User: The target is the phosphoesterase HXTX from Novosphingobium.

Target sequence: MSGPLVLTARLPAALFGQMEGLRRAHYPPERNHVPAHVTLFHALPPSAHGEVQRLAARVCAQTAPPAAQLAGLADLGTGTAVAVHSPALAAVHADLAEALQGLLGLADQGRPRFHVTVQNKVVRSDARALQAALAGRFEGQAFAFAGIDLHALQRLPSGGATWQPVGQWTFRGR

Starting binder: MDYRSEFYKDGDKLYLLYQFLLNGLANNRESLREFWEKHFSEVSYEEFKEFLKEFIDLADPFHNVPKIKD

A model of the two together, with the target as the first chain:
Amino acid sequence: MSGPLVLTARLPAALFGQMEGLRRAHYPPERNHVPAHVTLFHALPPSAHGEVQRLAARVCAQTAPPAAQLAGLADLGTGTAVAVHSPALAAVHADLAEALQGLLGLADQGRPRFHVTVQNKVVRSDARALQAALAGRFEGQAFAFAGIDLHALQRLPSGGATWQPVGQWTFRGR
Amino acid sequence: MDYRSEFYKDGDKLYLLYQFLLNGLANNRESLREFWEKHFSEVSYEEFKEFLKEFIDLADPFHNVPKIKD
């Protein structure tokens, strides 16, 4: 049986490479299990898998790649993220949230704070040091999101679990 | 001892646990012990806490929400 689902927006290749570089340098490797991403919904029930796939496919078929800008650094307390400003992705999120109404937990019911995590689960002084080192570097760079990815927490044959990609769609609309 | 594999057998229970963690301890109506009693009482509370350490690490890649003021 599949576990919880996470829906993410996919970065374009150049930005993805930059964020992956920061993650390789600053995200503890034993905790760096998934590629760089922007989370749309943190937790969807496993029973919603089919509906989420249908919704993601429909939205991507109807939507041009959402324009976005990097908006500086965000403090995660024991980590660092790069903030993302995107009214277009917020509109995508609102459409999906409406269609998924009744299935969203508390963390997914508020206004989204889009970001790319580049460091997490470090001591606070390391987070502060990275934020100081990166200050001013991610202000206003423009990009467009490439698509949407779906991950599910799935049991491994070896007895543990891991996040597995279970769907992806490219923004193809006009 | 393979009590950890028992936790991964039930996707619905994992979803409930994942939601509980996303809410944060201060935002849940239930305490961690009450949540354990309701949903995971087939194992001891100490075994549940050991599993929780592993599960928090596994959930971490998607768990983050930046803090904002107000």

Reply: All the structures and binding outcomes here are computed, and none is measured.

User: Does glutamine in place of the binder's Ala59 leave predicted binding unchanged?

Reply: No, it goes down, so the starting design remains the running best. Either side chain at this helix 4 position only grazes target Trp163, and binder Tyr15 gains a hydrogen bond to the backbone of target Leu103. The contacts don't explain the drop.

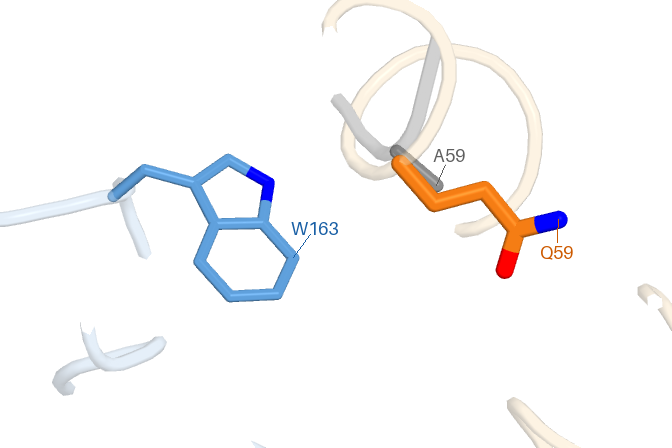
Glutamine in place of Ala59 near Trp163, with the old side chain gray, the new one orange and target residues blue. The close-ups each come from a single predicted structure, whose polar contacts are dashed; some don't hold up in repeat predictions, and the text doesn't count them.

User: Could you check whether leucine in place of Asp60, with threonine in place of Val65, gives the target a stronger partner?

Reply: No, an equivalent one in the model, so neither is kept. In helix 4, uncharged leucine gives up the aspartate's salt bridge to target Lys121. In the following loop, threonine loses the valine's packing on target His42. Those contacts appear dispensable.

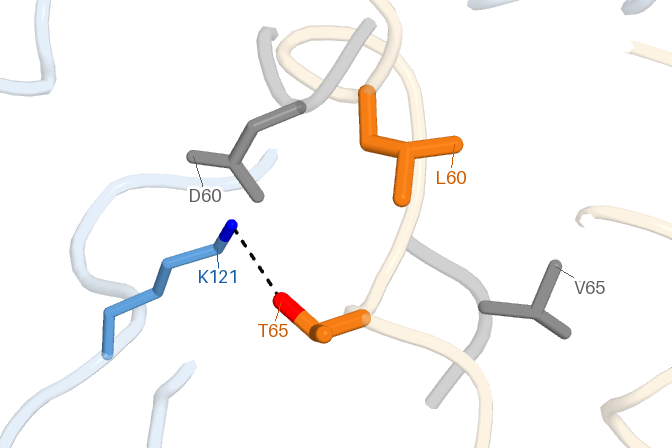
Leucine in place of Asp60 and threonine in place of Val65 near target Lys121, with the old binder overlaid on the new pose.

User: Is phenylalanine in place of Leu14 expected to enhance or reduce affinity?

Reply: It is expected to reduce it sharply, and is dropped. The leucine, in helix 2, rests on target Pro4. Phenylalanine also reaches target Gly3 and Leu153, but its bulky, rigid ring may fit poorly there despite touching more.

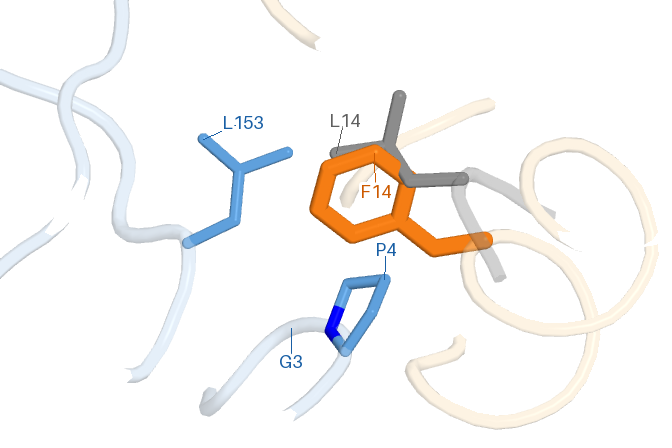
Phenylalanine in place of Leu14, with target Gly3, Pro4 and Leu153.

User: Would ordering tryptophan in place of Tyr15, plus valine in place of Phe62, give me a better binder?

Reply: No, a worse one by prediction, so both are dropped. In helix 2, tryptophan keeps the tyrosine's contacts with target Pro4 and Ala43 through Pro46, adding a hydrogen bond to the Ala43 backbone. In helix 4, Phe62 fills a pocket of target Val6, Thr8, Val34, His37, His151 and Trp163, while the smaller valine loses Thr8, His37 and His151. An underfilled pocket is a plausible cause, though the swaps aren't separated.

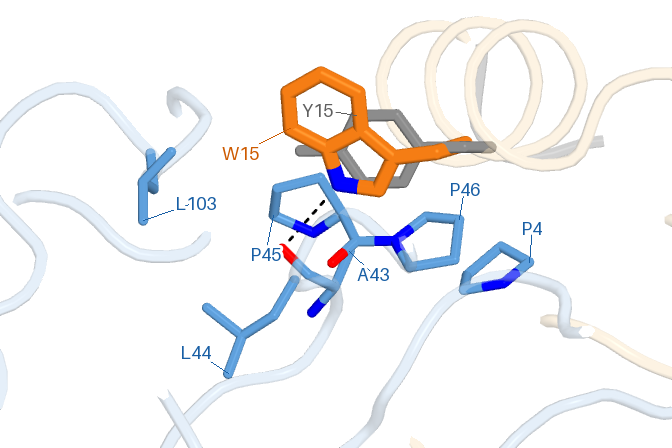
Tryptophan in place of Tyr15, with target Pro4, Ala43 through Pro46, and Leu103.

User: Does glutamine in place of Pro66 leave modelled binding unchanged?

Reply: Yes, about unchanged, and the proline stays. From its loop it lies against target Ala74, Leu76 and His115, whereas glutamine just brushes target Ala107. That patch seems to contribute little.

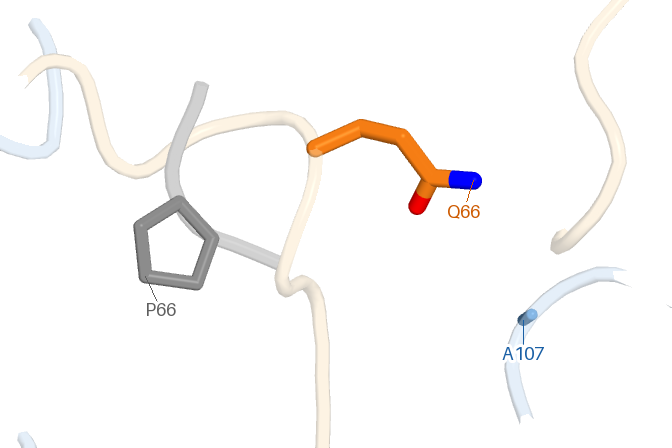
Glutamine in place of Pro66 near target Ala107, with the old binder overlaid on the new pose.

User: Does alanine in place of Tyr8, with glutamate in place of Gln19, make a stronger partner than the running best?

Reply: No, a much weaker one is predicted, and both are dropped. Tyr8, in helix 1, covers target Arg155, Gly160 and Ala161, while alanine reaches only Arg155. Position 19, in helix 2, skims target Gly105 and Leu106 either way. Losing the broad ring is the likelier cause, but the new charge could contribute.

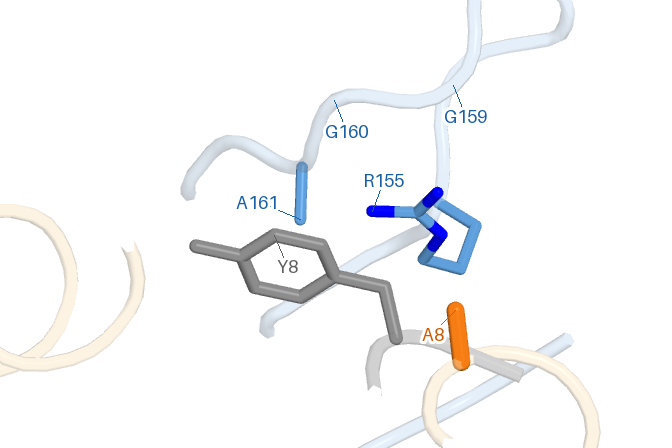
Alanine in place of Tyr8, with target Arg155, Gly159, Gly160 and Ala161.

User: Is glutamine in place of Pro61 expected to be affinity-enhancing or affinity-reducing?

Reply: Expected to be enhancing, and this becomes the running best. The proline, in helix 4, sits on target His33 and Val34, while glutamine spans His33 and Trp163. Binder His63 also gains packing and a backbone-directed hydrogen bond at target His42, and binder Tyr15 bonds to the target's Leu103 backbone. A longer side chain and freer backbone may help this segment settle.

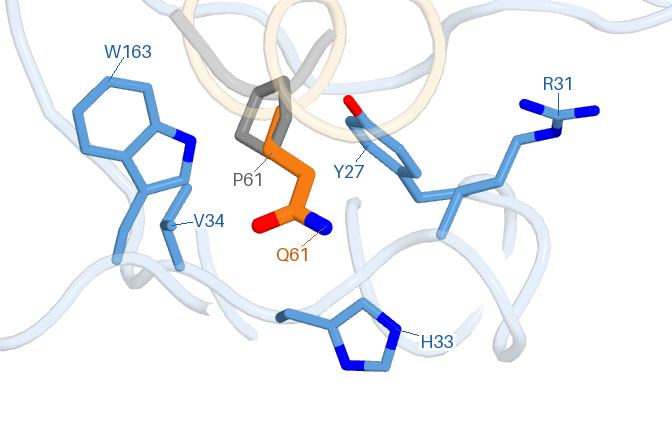
Glutamine in place of Pro61, with target His33, Val34 and Trp163.

User: Would glutamate in place of Tyr8 and alanine in place of Gln61 give me a better binder than I have now?

Reply: No, a far worse one in the model, so Tyr8 and Gln61 stay. Glutamate forms a salt bridge with target Arg155 but leaves Gly160 and Ala161, and alanine no longer reaches target Trp163. Binder Leu14, Tyr15 and Tyr18 lose contacts too. Either swap could be responsible, but the new charge pair doesn't make up the loss.

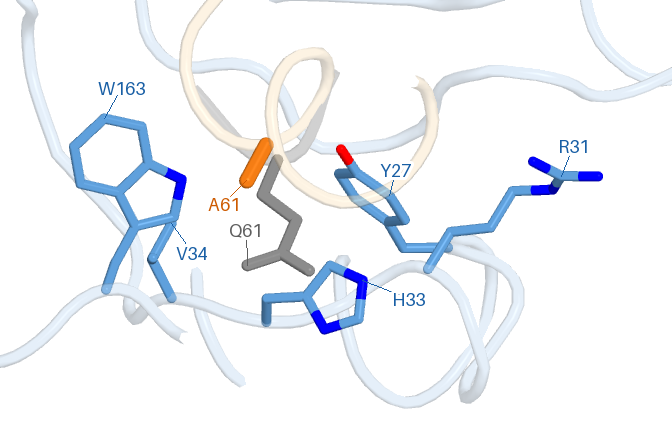
Alanine in place of Gln61, with target His33, Val34 and Trp163.

User: Does alanine in place of Lys9 leave predicted binding unchanged?

Reply: Yes, essentially, so it isn't adopted. This helix 1 lysine has no lasting hold on the target, and alanine only grazes target Arg155, so little is lost or gained.

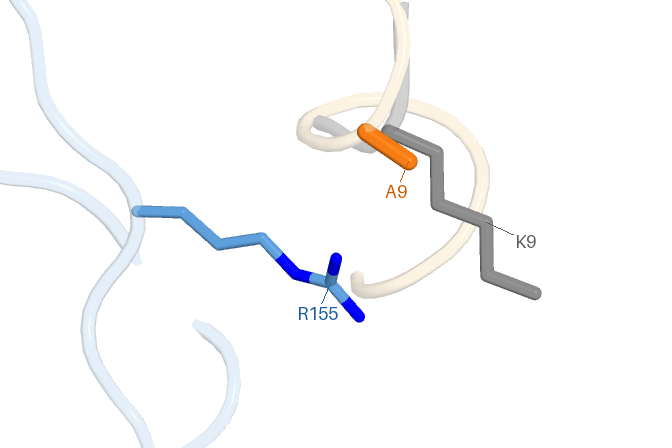
Alanine in place of Lys9 near target Arg155.

User: Could you check whether tyrosine in place of Asp57, with serine in place of Asp60, makes a stronger partner?

Reply: No, a computationally equivalent one, and both aspartates stay. These helix 4 swaps remove the salt bridges to target Arg31 and Lys121, respectively. Tyrosine instead stacks against target His33 and hydrogen-bonds to it and the Glu30 backbone. That may compensate, or the bridges may be worth little, as is common near water.

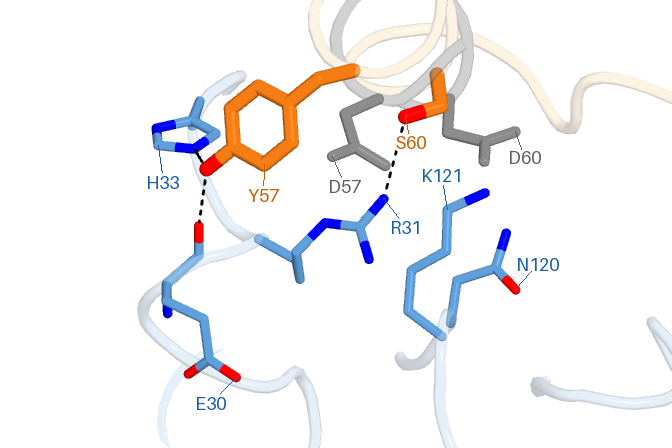
Tyrosine in place of Asp57 and serine in place of Asp60, with target Glu30, Arg31, His33 and Lys121.

User: Are methionine in place of Tyr18 and serine in place of His63 together expected to enhance or reduce affinity?

Reply: They are expected to enhance it, and both join the running best. In helix 2, methionine keeps the tyrosine's packing on target Pro4, Ala43 and Trp163, but loses Val6 and the hydrogen bond to the His42 backbone. In the loop, serine gives up target His42 and keeps a backbone bond to Asn120. Binder Phe62 gains a backbone bond to target Thr39, and binder Gln19 settles on target Gly105. Slimmer side chains may ease the fit, though neither swap can be credited alone.

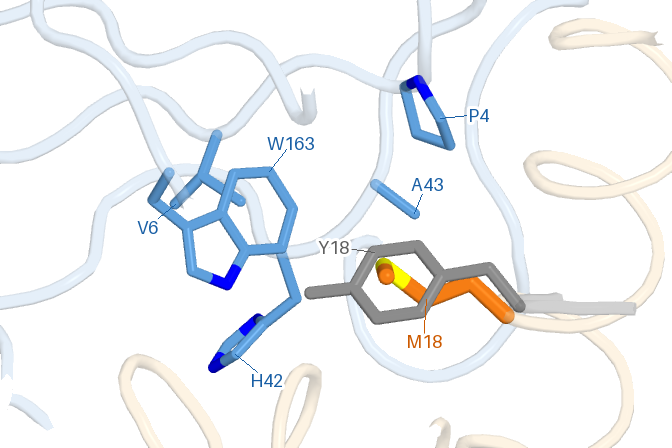
Methionine in place of Tyr18, with target Pro4, Val6, His42, Ala43 and Trp163.

User: Would ordering asparagine in place of Gly11, plus aspartate in place of Phe62, get me a better binder?

Reply: No, the prediction is a worse binder, and neither is kept. Where the glycine in helix 2 made only glancing contact, asparagine touches target Gly3 and hydrogen-bonds to the Ser2 backbone. Aspartate bonds to target His37 and Thr39 but abandons the ring's packing. A small, charged group probably suits that largely nonpolar pocket poorly, although the asparagine may share the blame.

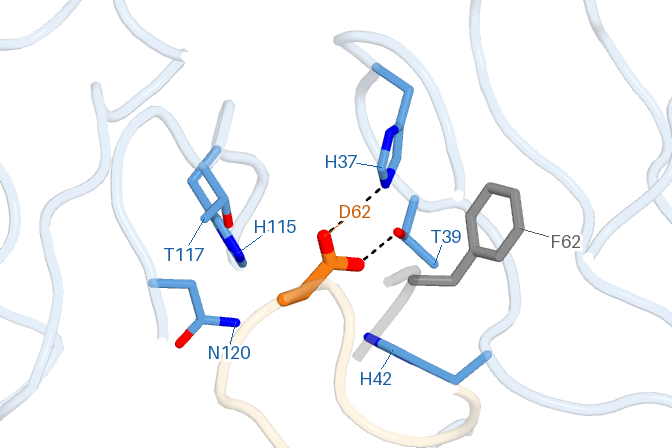
Aspartate in place of Phe62 near target His37 and Thr39, with the old binder overlaid on the new pose.

User: Do lysine in place of Arg4 and proline in place of Gln61 leave modelled binding unchanged?

Reply: No, it goes down, so both are dropped. Arg4, in helix 1, only brushes target Ser158 and Gly159, and lysine makes no stable contact. Proline keeps target His33 and Val34 but loses Trp163, and binder Ser63 loses its backbone bond to target Asn120. Since glutamine alone improved on proline earlier, this reversal is the likely cause.

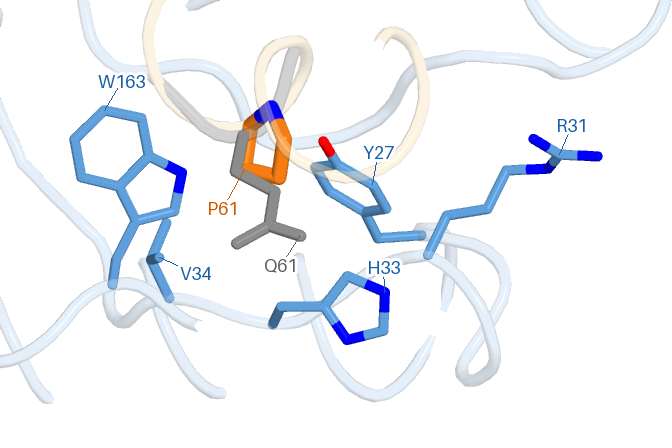
Proline in place of Gln61, with target His33, Val34 and Trp163.

User: Does glutamate in place of Ser5, with alanine in place of Lys9, give the target a stronger partner?

Reply: No, an equivalent one is predicted, and the running best stands. Both helix 1 positions stay on the fringe. Like the serine, glutamate just grazes target Arg155, forming no salt bridge despite its opposite charge.

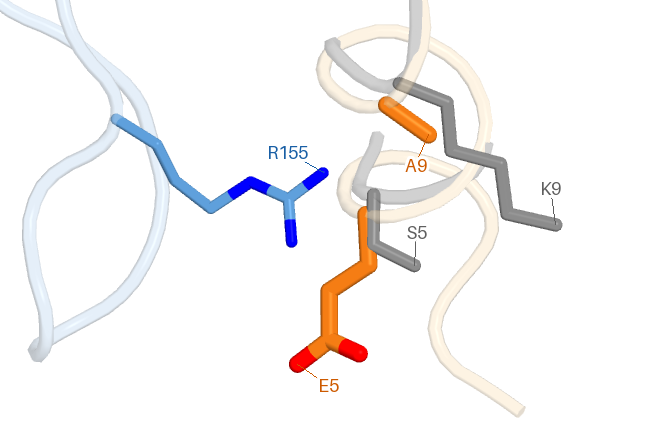
Glutamate in place of Ser5 and alanine in place of Lys9, near target Arg155.

User: Is lysine in place of Arg4, with alanine in place of Met18, expected to enhance or reduce affinity?

Reply: Neither is expected, so the pair isn't adopted. Position 4 stays peripheral. Alanine loses the methionine's packing on target Pro4, Ala43 and Trp163 at no evident cost, which suggests that position 18 needn't be filled tightly.

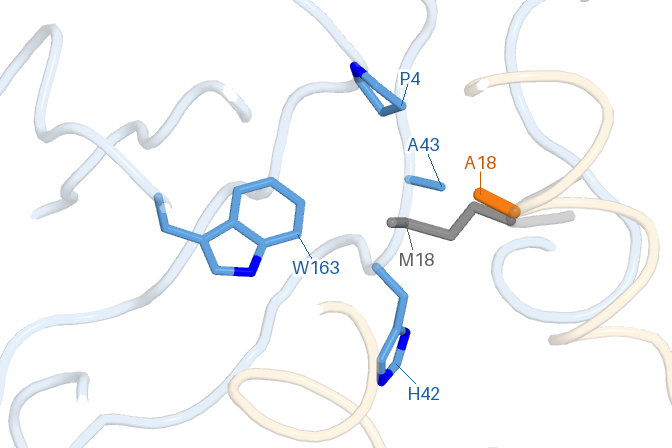
Alanine in place of Met18, with target Pro4, His42, Ala43 and Trp163.

User: Would asparagine in place of Gln19 and tyrosine in place of Phe62 give me a better binder?

Reply: No, an equivalent one in the model, and neither is kept. The shorter asparagine draws back from target Gly105. Tyrosine preserves all the phenylalanine's pocket contacts and adds a hydrogen bond to target His151, while binder Ser63 and Val65 lose backbone bonds. The shared ring appears to be what matters.

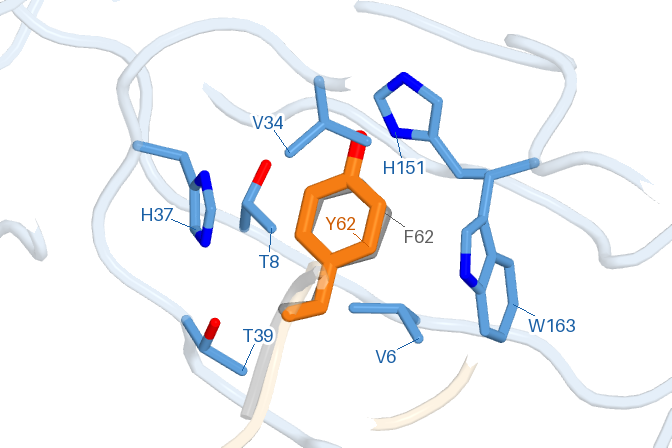
Tyrosine in place of Phe62, with target Val6, Thr8, Val34, His37, His151 and Trp163.

User: Do arginine in place of Gln61 and tyrosine in place of Phe62 leave predicted binding unchanged?

Reply: Yes, roughly, so the running best holds. Arginine lies against target His33, Val34 and Trp163 just as glutamine does, and tyrosine again fills the pocket and bonds to target His151. Reach may count for more than charge at position 61.

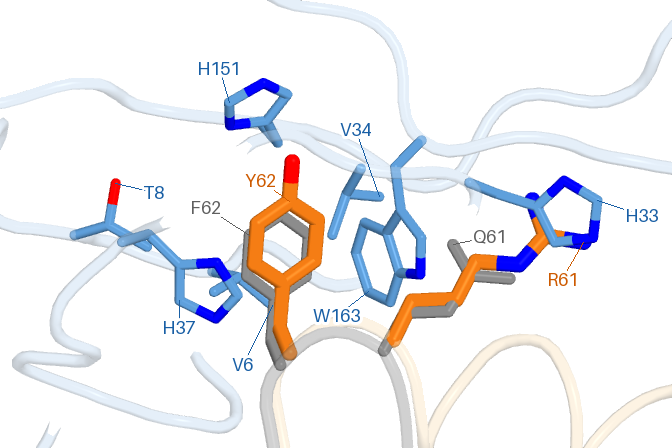
Arginine in place of Gln61 and tyrosine in place of Phe62, with target His33, Val34, His151 and Trp163.

User: Could you check whether glutamine in place of Asn27 makes a stronger partner?

Reply: No, its predicted binding is equivalent, so the asparagine stays. This loop residue rests on target Leu106, and the longer glutamine only brushes it. The contact seems minor.

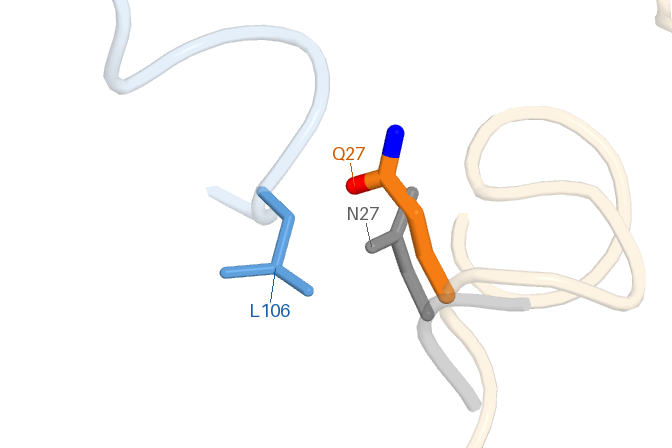
Glutamine in place of Asn27 near target Leu106.

User: Which design is best overall, and what does this target want?

Reply: The best carries methionine in place of Tyr18, glutamine in place of Pro61 and serine in place of His63. It is predicted to bind far better than the start, with a confidently modelled interface.

Final binder: MDYRSEFYKDGDKLYLLMQFLLNGLANNRESLREFWEKHFSEVSYEEFKEFLKEFIDLADQFSNVPKIKD

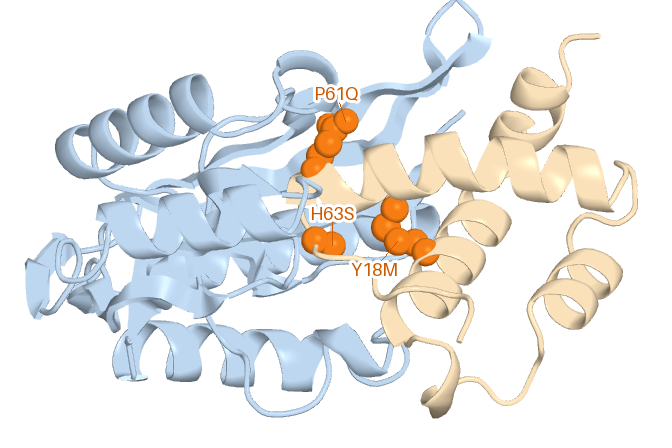
The final complex, with the target pale blue, the binder pale orange and the side chains that differ from the start as orange spheres.

The predictions favor an aromatic ring, phenylalanine or tyrosine, at binder position 62, in the pocket between target Val6, Val34, His151 and Trp163. Beside it, they favor a long side chain at 61, glutamine or arginine, reaching target Trp163. They also favor keeping Tyr8 across target Arg155, Gly160 and Ala161, and Leu14 on target Pro4, with Tyr15 lying along target Ala43 through Pro45. Methionine at 18 and serine at 63 are favored as a pair, though 18 tolerates alanine. The evidence for binder positions 8, 15 and 62 comes only from paired swaps.

The predictions argue against phenylalanine at 14, glutamine at 59, proline at 61, and small or acidic replacements for the rings at 8 and 62. The swaps tried at binder positions 4, 5, 9, 27, 57, 60, 65 and 66 seem to matter little. Overall, the modelled interface appears to reward well-fitted packing more than extra salt bridges or hydrogen bonds.